Reading a minibinder interface on a flavin reductase

The starting design is a 63-residue minibinder with three helices, and its target is a flavin reductase family protein from Flavimaribacter sediminis. Every complex described here is a computer model, and every binding outcome is a prediction drawn from such models, not a measurement.

Target sequence: MSDFRLAMRGLCQTVGIVTTVDRGQCRGMTASSITSVSMDPPSVLVSVNKDASIHSAITSSRRFSVNFLSDVQEDLSRIFSSEIPGEERFLHGEWVKEDGCPPELVGALSVISCDLETTSTFATHTIFLGCVRTVRLSNAGYPLVYMQGRYHPLREKGAAA

Starting binder: MSSIERLVRWFYKNGVSYEEALEYALIIYAWARFAAIHDGDDPEEVDENYEEMLDIIKRVYGH

The two are predicted to dock like this:
Amino acid sequence: MSDFRLAMRGLCQTVGIVTTVDRGQCRGMTASSITSVSMDPPSVLVSVNKDASIHSAITSSRRFSVNFLSDVQEDLSRIFSSEIPGEERFLHGEWVKEDGCPPELVGALSVISCDLETTSTFATHTIFLGCVRTVRLSNAGYPLVYMQGRYHPLREKGAAA
Amino acid sequence: MSSIERLVRWFYKNGVSYEEALEYALIIYAWARFAAIHDGDDPEEVDENYEEMLDIIKRVYGH
């Protein structure tokens, strides 16, 4: 049974934008390498390339948020994985920016705010373990999913629309 | 202490079971190996990190 769950996690990944703020500078990056950890308090693991500008920002600020995207936010996902420089990415989408807090995406499927507790390096990537501070859920929506190198809106065909 | 051991000890201290730690190690391994192949990096380094993590999990959890 656990092998089945691990295989399913590897086949289909929800897409989020990981955000932080470091010395007044917002950083954000699209990520699909996100999973929950069954511990107390609840926690998440996020994998980030060591060369990404958000890597040093999270390391320094020790805070980050995960903004899980809905199926209507694929364009935003592409912006946050593009060559557009750090803060300019936030000109796209609508963001709540409170002093000292990672930006939170308006209209995200959910937002998980975290304190960074520990890290682990695997080759070119760092695994950030964040303890959950707050969770915000939006109204009903469909997740944006990334699978086998492609975005898949998980909207059921023929449903009420 | 290696960064891998730091993470494993955090799991242990915070109530992650041996079986769950193995599951998270496999997830981390899959992420890292997929990224290495996609980025043109050496996937064998990722394999070595994974084997190290498994050994650490066994030691920390007393298996």

The binder lies across several target strands. On helix 1, S3 and R6 hydrogen-bond to the target stretch from T118 to T121, while L7, W10 and F11 gather around target L129. On helix 2, Y24 hydrogen-bonds to target S38, I28 meets target L45, F122 and I127, and W31 spreads over target S33, I34, T35, L45, S47 and I127. Helix 3 brings E45, N49 and M53 up to target F122 and A123.

Each round makes substitutions in the parent sequence, meaning the leading design at that point, and is judged against it. Substitutions always refer to binder residues.

Round 1. What does R6→E do in helix 1? Prediction: the substitution is harmless but brings no gain, so the parent sequence stays. Arginine hydrogen-bonds to target T118, whereas glutamate only grazes target T119. Elsewhere, binder A30 gains contact with target L6. Since even a charge reversal is tolerated, the arginine's bond seems dispensable here.

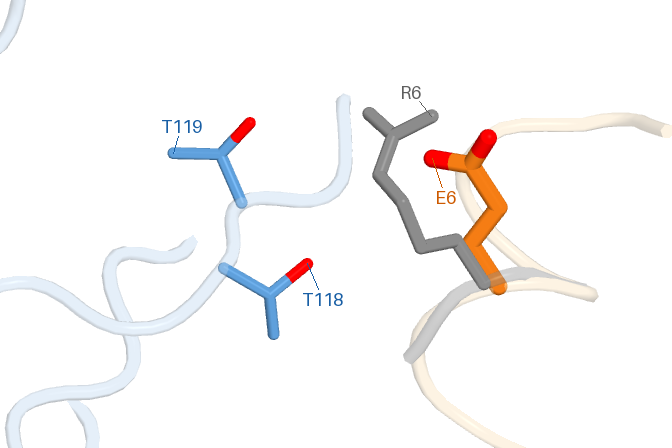
R6→E beside target T118 and T119, with the old side chain in gray, the new one in orange and target residues in blue. Only one of the repeated predictions is pictured each time, with dashes for its possible hydrogen bonds; the description keeps to bonds found in a majority of the models.

Round 2. How does the design respond to I27→A + I28→L in helix 2? Prediction: it is far less likely to bind, by the model, and the pair is dropped. In the parent sequence, I27 brushes target T35 and I28 rests against target L45, F122 and I127. The variant cannot be placed reliably on the target. Alanine removes bulk and leucine shifts a branch point, so either could spoil a close fit.

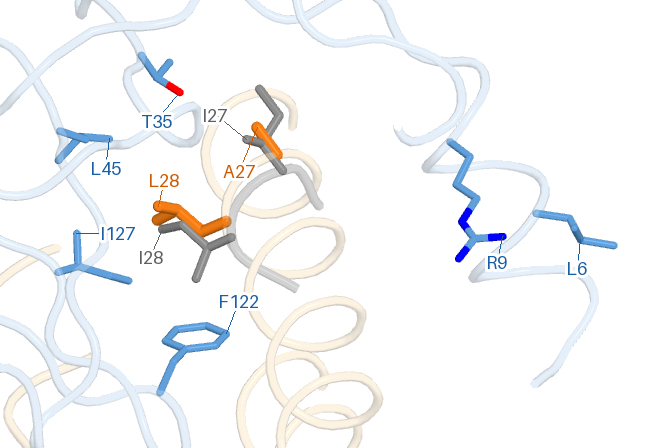
I27→A + I28→L, with target T35, L45, F122 and I127.

Round 3. What follows from N49→Q + K58→R in helix 3? Prediction: the modelled interface improves, and this becomes the parent sequence. N49 touches target F122 and hydrogen-bonds to the backbone of target A123. Glutamine, one carbon longer, keeps both and also reaches the backbone of target T121, although binder E45 loses contact with target A123. Position 58 has no lasting target contact with either side chain. Glutamine's reach is the more visible explanation, but the two substitutions are not tested apart.

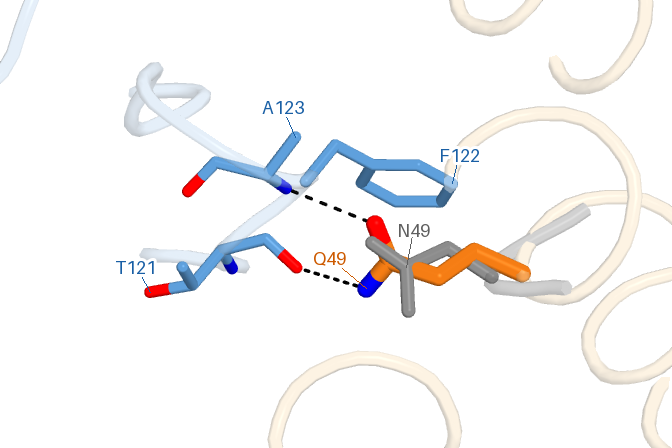
N49→Q next to target T121, F122 and A123.

Round 4. What happens with W31→E in helix 2? Prediction: the modelled interface deteriorates sharply, and W31 stays. Tryptophan covers the target strand at I34 and T35 and extends to target S33, L45, S47 and I127. With glutamate, the model finds no dependable binding arrangement. A smaller, charged side chain is probably a poor substitute for a broad ring on this uncharged patch.

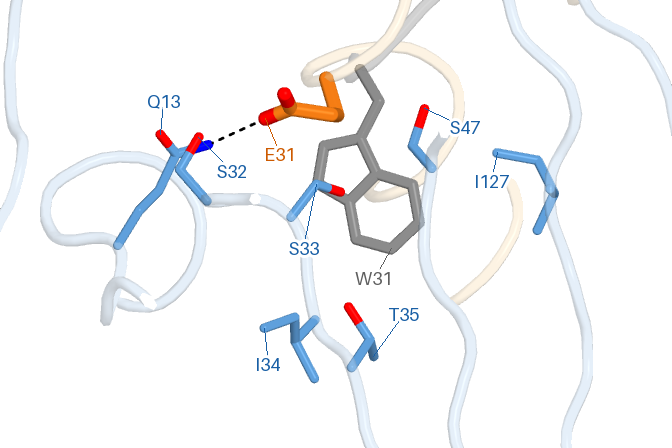
W31→E among target S33, I34, T35, S47 and I127.

Round 5. And what happens with W31→L? Prediction: this is very harmful and is rejected. The binder again has no convincing placement. Leucine is hydrophobic but cannot span the same patch, from target S33 across to I127. Together, the two replacements suggest that the size and flat shape of tryptophan matter, beyond its greasiness.

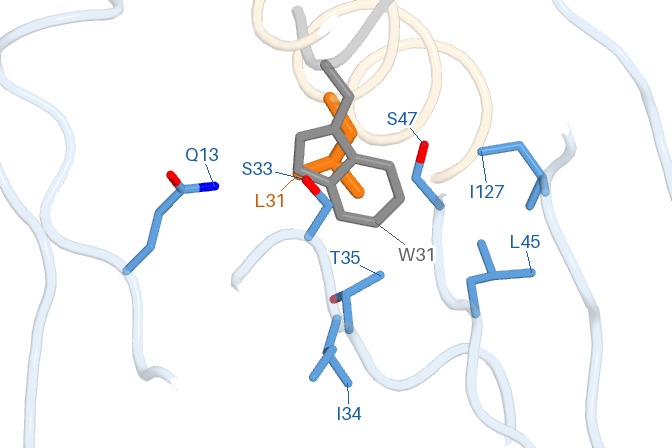
W31→L, with target S33, I34, T35, L45, S47 and I127.

Round 6. Where does H38→E + Q49→N lead? Prediction: binding becomes much less likely in the model, so the parent sequence stands. H38, in helix 2, has no persistent target contact, while glutamate forms salt bridges with target R5 and R9. Asparagine at 49 gives up the bond to the target T121 backbone. Binder A35 and E45 gain contact with target H125 and A123 respectively, and binder F11 leaves target V37. The losses may contribute, but hardly explain so large a drop. New salt bridges do not guarantee a better design.

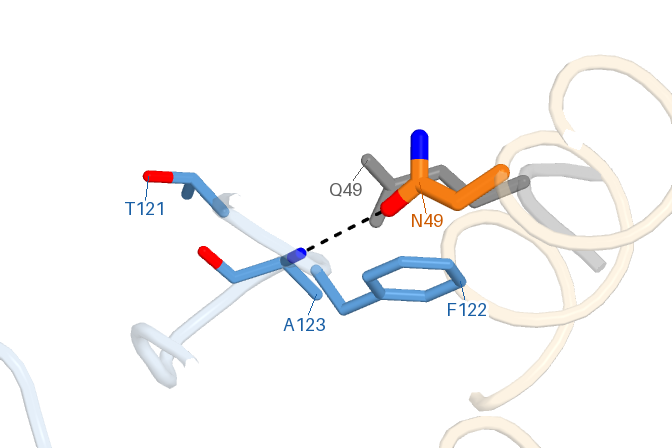
Q49→N near target T121, F122 and A123.

Round 7. What is the effect of I28→M in helix 2? Prediction: the substitution is harmful, and isoleucine is kept. Methionine still meets target F122 and I127 but loses target L45. A new hydrogen bond between binder W10 and target E117 does not make up the difference. The compact, branched isoleucine probably fills this hydrophobic spot better than a flexible, unbranched chain.

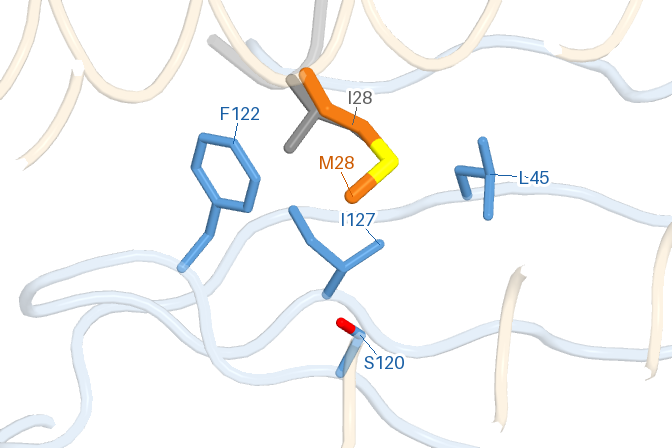
I28→M amid target L45, F122 and I127.

Round 8. How does E23→A fare in helix 2? Prediction: the design is much less likely to bind, by the model, and alanine is discarded. In this parent sequence, E23 forms a salt bridge with target R9. Alanine has neither the charge nor the reach to do so, and makes no regular target contact. An acid appears valuable opposite this arginine-bearing target helix.

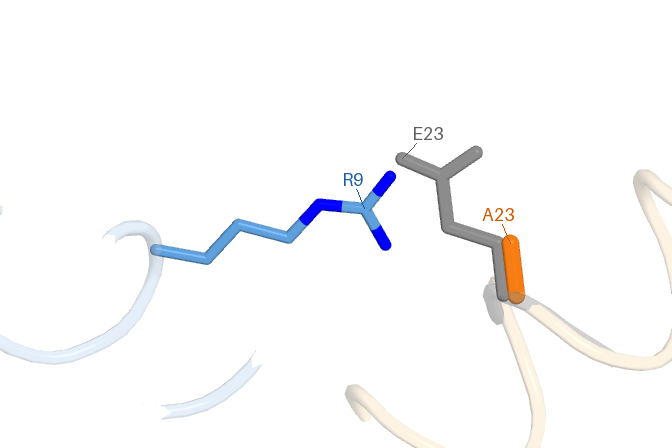
E23→A opposite target R9.

Round 9. What about E23→N at the same position? Prediction: the modelled interface deteriorates, though less than with alanine, and E23 remains. Asparagine also loses the salt bridge to target R9 and finds no other partner on the target. Polarity alone apparently cannot replace the longer, charged side chain. The contacts do not explain why the penalty is milder.

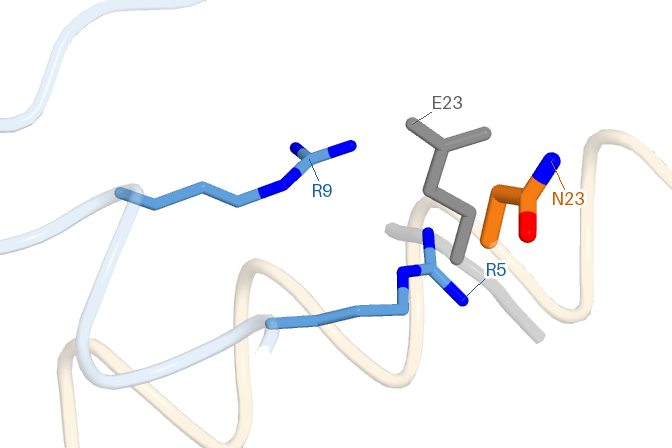
E23→N facing target R5 and R9.

Round 10. What comes of A32→L in helix 2? Prediction: it is helpful, and leucine joins the parent sequence. Alanine only skims target F122, whereas leucine settles against both F122 and H125 of the target. Binder E45 also regains target A123. This lone substitution suggests that there is spare room beside those rings for a medium-sized hydrophobic side chain.

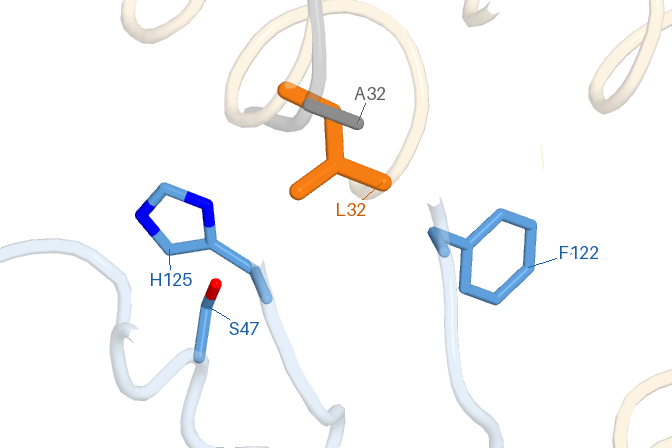
A32→L alongside target F122 and H125.

Round 11. How does the model treat E23→V + L26→A + I27→M + Q49→D? Prediction: the set is very harmful, and none of it is kept. No trustworthy complex emerges. In this parent sequence, E23 has no stable target contact, L26 and I27 lightly touch target A7 and T35, and Q49 meets target F122 and the A123 backbone. Aspartate lacks the amide that can donate a hydrogen bond to a backbone carbonyl, and valine removes the charge at 23. Both are plausible causes, but the blame cannot be divided.

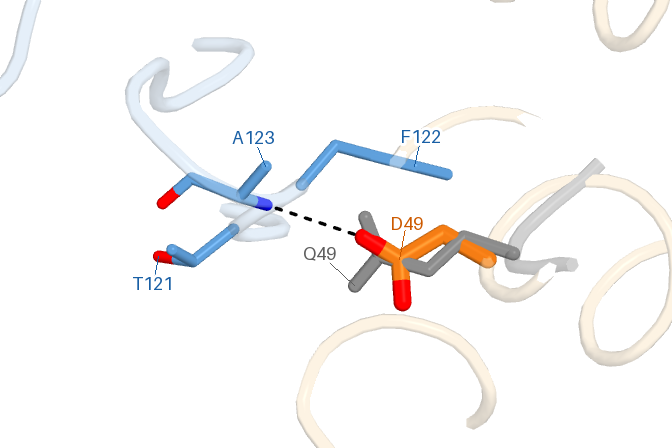
Q49→D by target T121, F122 and A123.

Round 12. What results from Y18→F + F34→N + A35→S + D41→G? Prediction: the design is more likely to bind, by the model, and all four are carried forward. Helix 2 positions 18 and 34 make no sustained target contact before or after. Position 35 brushes target H125 as either alanine or serine, and glycine in the loop gives up the faint contact of D41 with target T124. The contacts do not account for the gain. An effect on the binder's own fold is possible, but no single substitution can be credited.

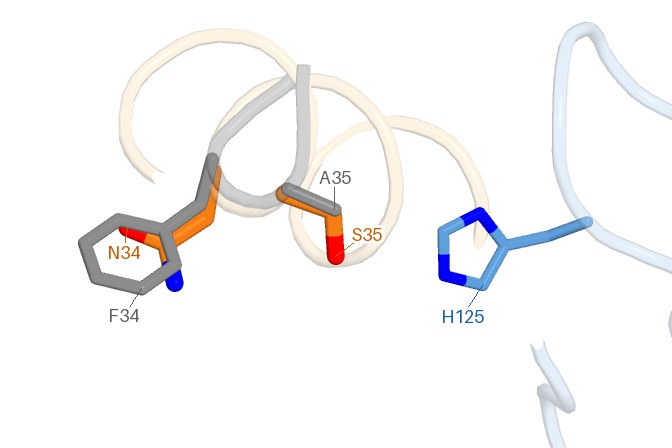
F34→N + A35→S, shown with target H125.

Round 13. What do L26→E + I28→Y do in helix 2? Prediction: the modelled interface deteriorates severely, and the pair is set aside. L26 now lies against target L6, and I28 against target L45, F122 and I127. The variant has no reliable position on the target. Glutamate puts a charge opposite a leucine, and tyrosine may be too bulky for the isoleucine's niche; either could be responsible.

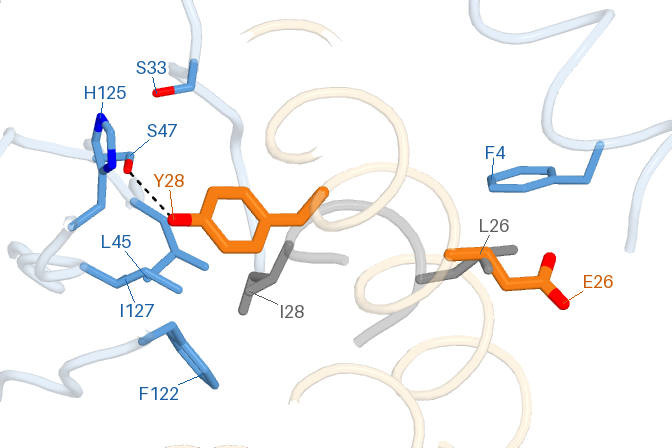
L26→E + I28→Y, with target residues including L45, F122 and I127.

Round 14. How do L7→M + Y24→H play out? Prediction: they are harmless, with no clear advantage, so the parent sequence is unchanged. In helix 1, methionine keeps leucine's contacts with target S120 and L129 and extends to target L45, T118, T119 and I127. In helix 2, histidine still touches target V37 but bonds to its backbone instead of that of target S38. Binder W10 trades contact with target T118 for a hydrogen bond to target E117, while binder S3 and I4 lose backbone bonds to target S120. Gains and losses may simply cancel.

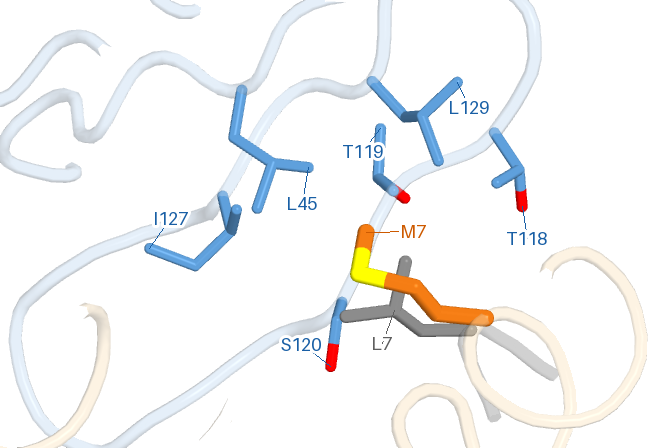
L7→M surrounded by target L45, T118, T119, S120, I127 and L129.

Round 15. What is the outcome of D39→Q + V46→W? Prediction: the pair is strongly harmful and goes no further. Position 39, in helix 2, has no steady partner on the target either way. In helix 3, valine just reaches target A123, while tryptophan presses on target F122 and A123, and binder E45 loses its hold on A123. The large ring may crowd this edge of the site, though the contacts alone do not explain the size of the loss.

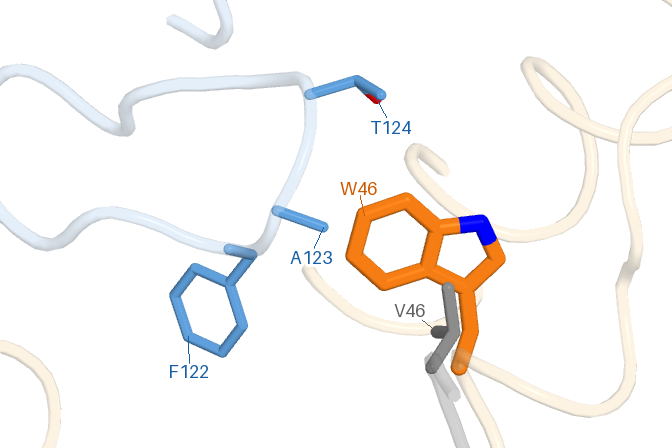
V46→W close to target F122, A123 and T124.

Round 16. What happens with R6→K + F11→L + A30→R + L32→F? Prediction: by the model, binding is far less likely, and the parent sequence is retained. Lysine loses arginine's hydrogen bond to the target T119 backbone. Leucine at 11 only grazes target V37 and L129, which phenylalanine covers, and arginine at 30 exchanges alanine's snug contact with target L6 for glancing ones with target L6 and G10. Phenylalanine at 32 adds target S47 and I127, but binder W31 loses target I127 and binder E45 loses target A123. The new ring may intrude on W31, although the other substitutions could matter as much.

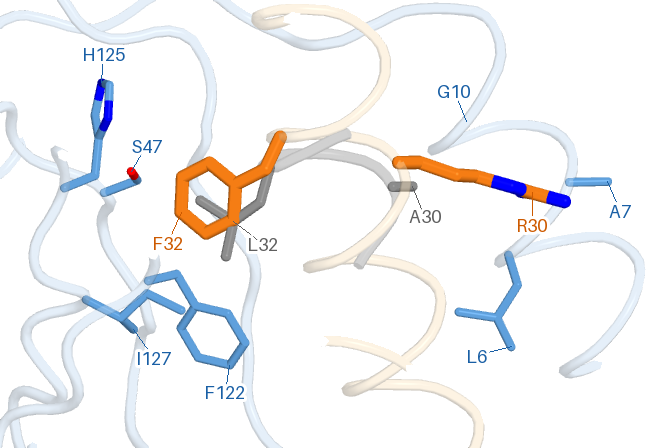
A30→R + L32→F, with target L6, G10, S47, F122, H125 and I127.

Round 17. How does S3→D + R6→K + S35→A + Q49→N compare? Prediction: the modelled interface deteriorates, and the set is not adopted. Aspartate at 3 preserves serine's interactions with target S120 and T121, and position 35 still skims target H125. Lysine loses the bond to the target T119 backbone, and asparagine keeps target F122 but loses the bond to the target A123 backbone. Given the tolerance at position 6 in round 1, the shorter side chain at 49 is a reasonable but unproven suspect.

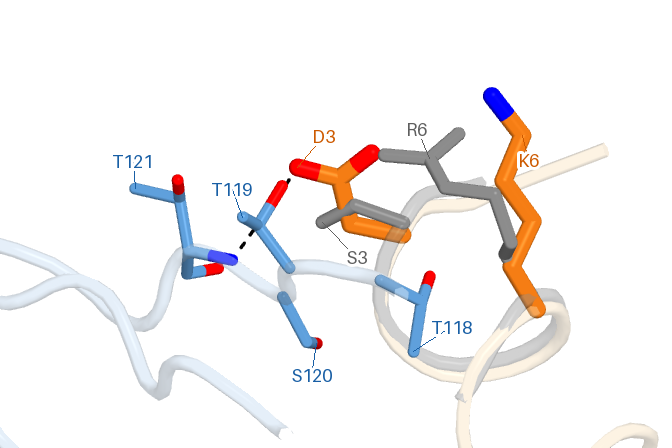
S3→D + R6→K along target T118 to T121.

Round 18. What follows from F11→D + E23→K + I27→V + L32→A? Prediction: the combination is very harmful, leaving the parent sequence in place. The model cannot settle on a credible complex. In the parent sequence, F11 covers target V37 and L129, E23 pairs with target R5, I27 lies on target R9 and T35, and L32 meets target F122 and H125. The substitutions put an acid on a hydrophobic patch, set lysine opposite arginine and shrink two nonpolar side chains. Any of these could contribute.

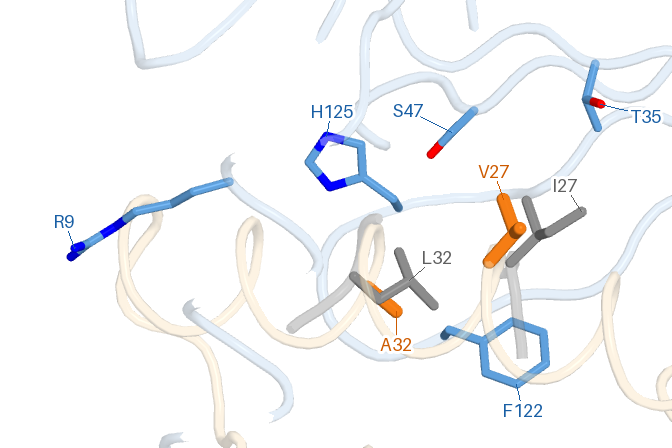
I27→V + L32→A, with target R9, T35, F122 and H125.

The best design overall comes from round 12 and carries Y18→F + A32→L + F34→N + A35→S + D41→G + N49→Q + K58→R. Its interface is modelled with confidence, and it is predicted to be far more likely to bind than the starting design.

Final binder: MSSIERLVRWFYKNGVSFEEALEYALIIYAWLRNSAIHDGGDPEEVDEQYEEMLDIIRRVYGH

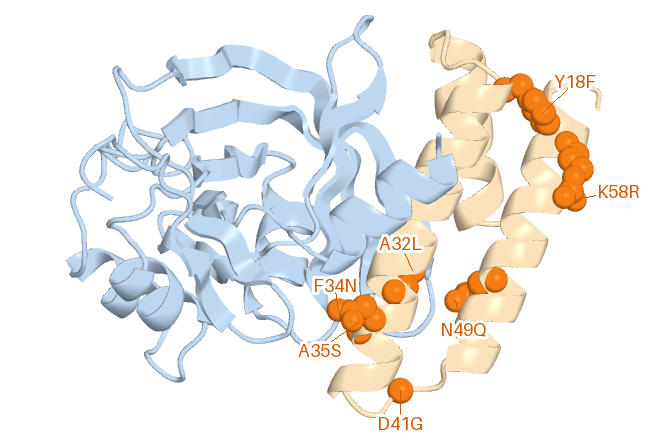
The whole final complex, with the target in pale blue, the binder in pale orange and side chains that differ from the start as orange spheres.

For this target, the predictions favor a closely fitted hydrophobic center on binder helix 2: a broad tryptophan at 31 over the strand carrying target I34 and T35, a branched isoleucine at 28 against target L45, F122 and I127, and a leucine at 32 beside target F122 and H125. They also favor glutamate at 23, facing target R5 and R9. With less certainty, because these positions change only in combinations, they favor glutamine at 49 for the backbone near target A123, phenylalanine at 11 over target V37 and L129, and nonpolar residues at 26, 27 and 30 toward target L6, R9 and T35. Binder positions 6, 7 and 24 appear more accommodating.

The predictions argue against shrinking W31, replacing I28 or removing the charge at 23, and they suggest caution with large rings at 32 and 46. Extra contacts alone are a poor guide, since several variants gain them without any predicted benefit.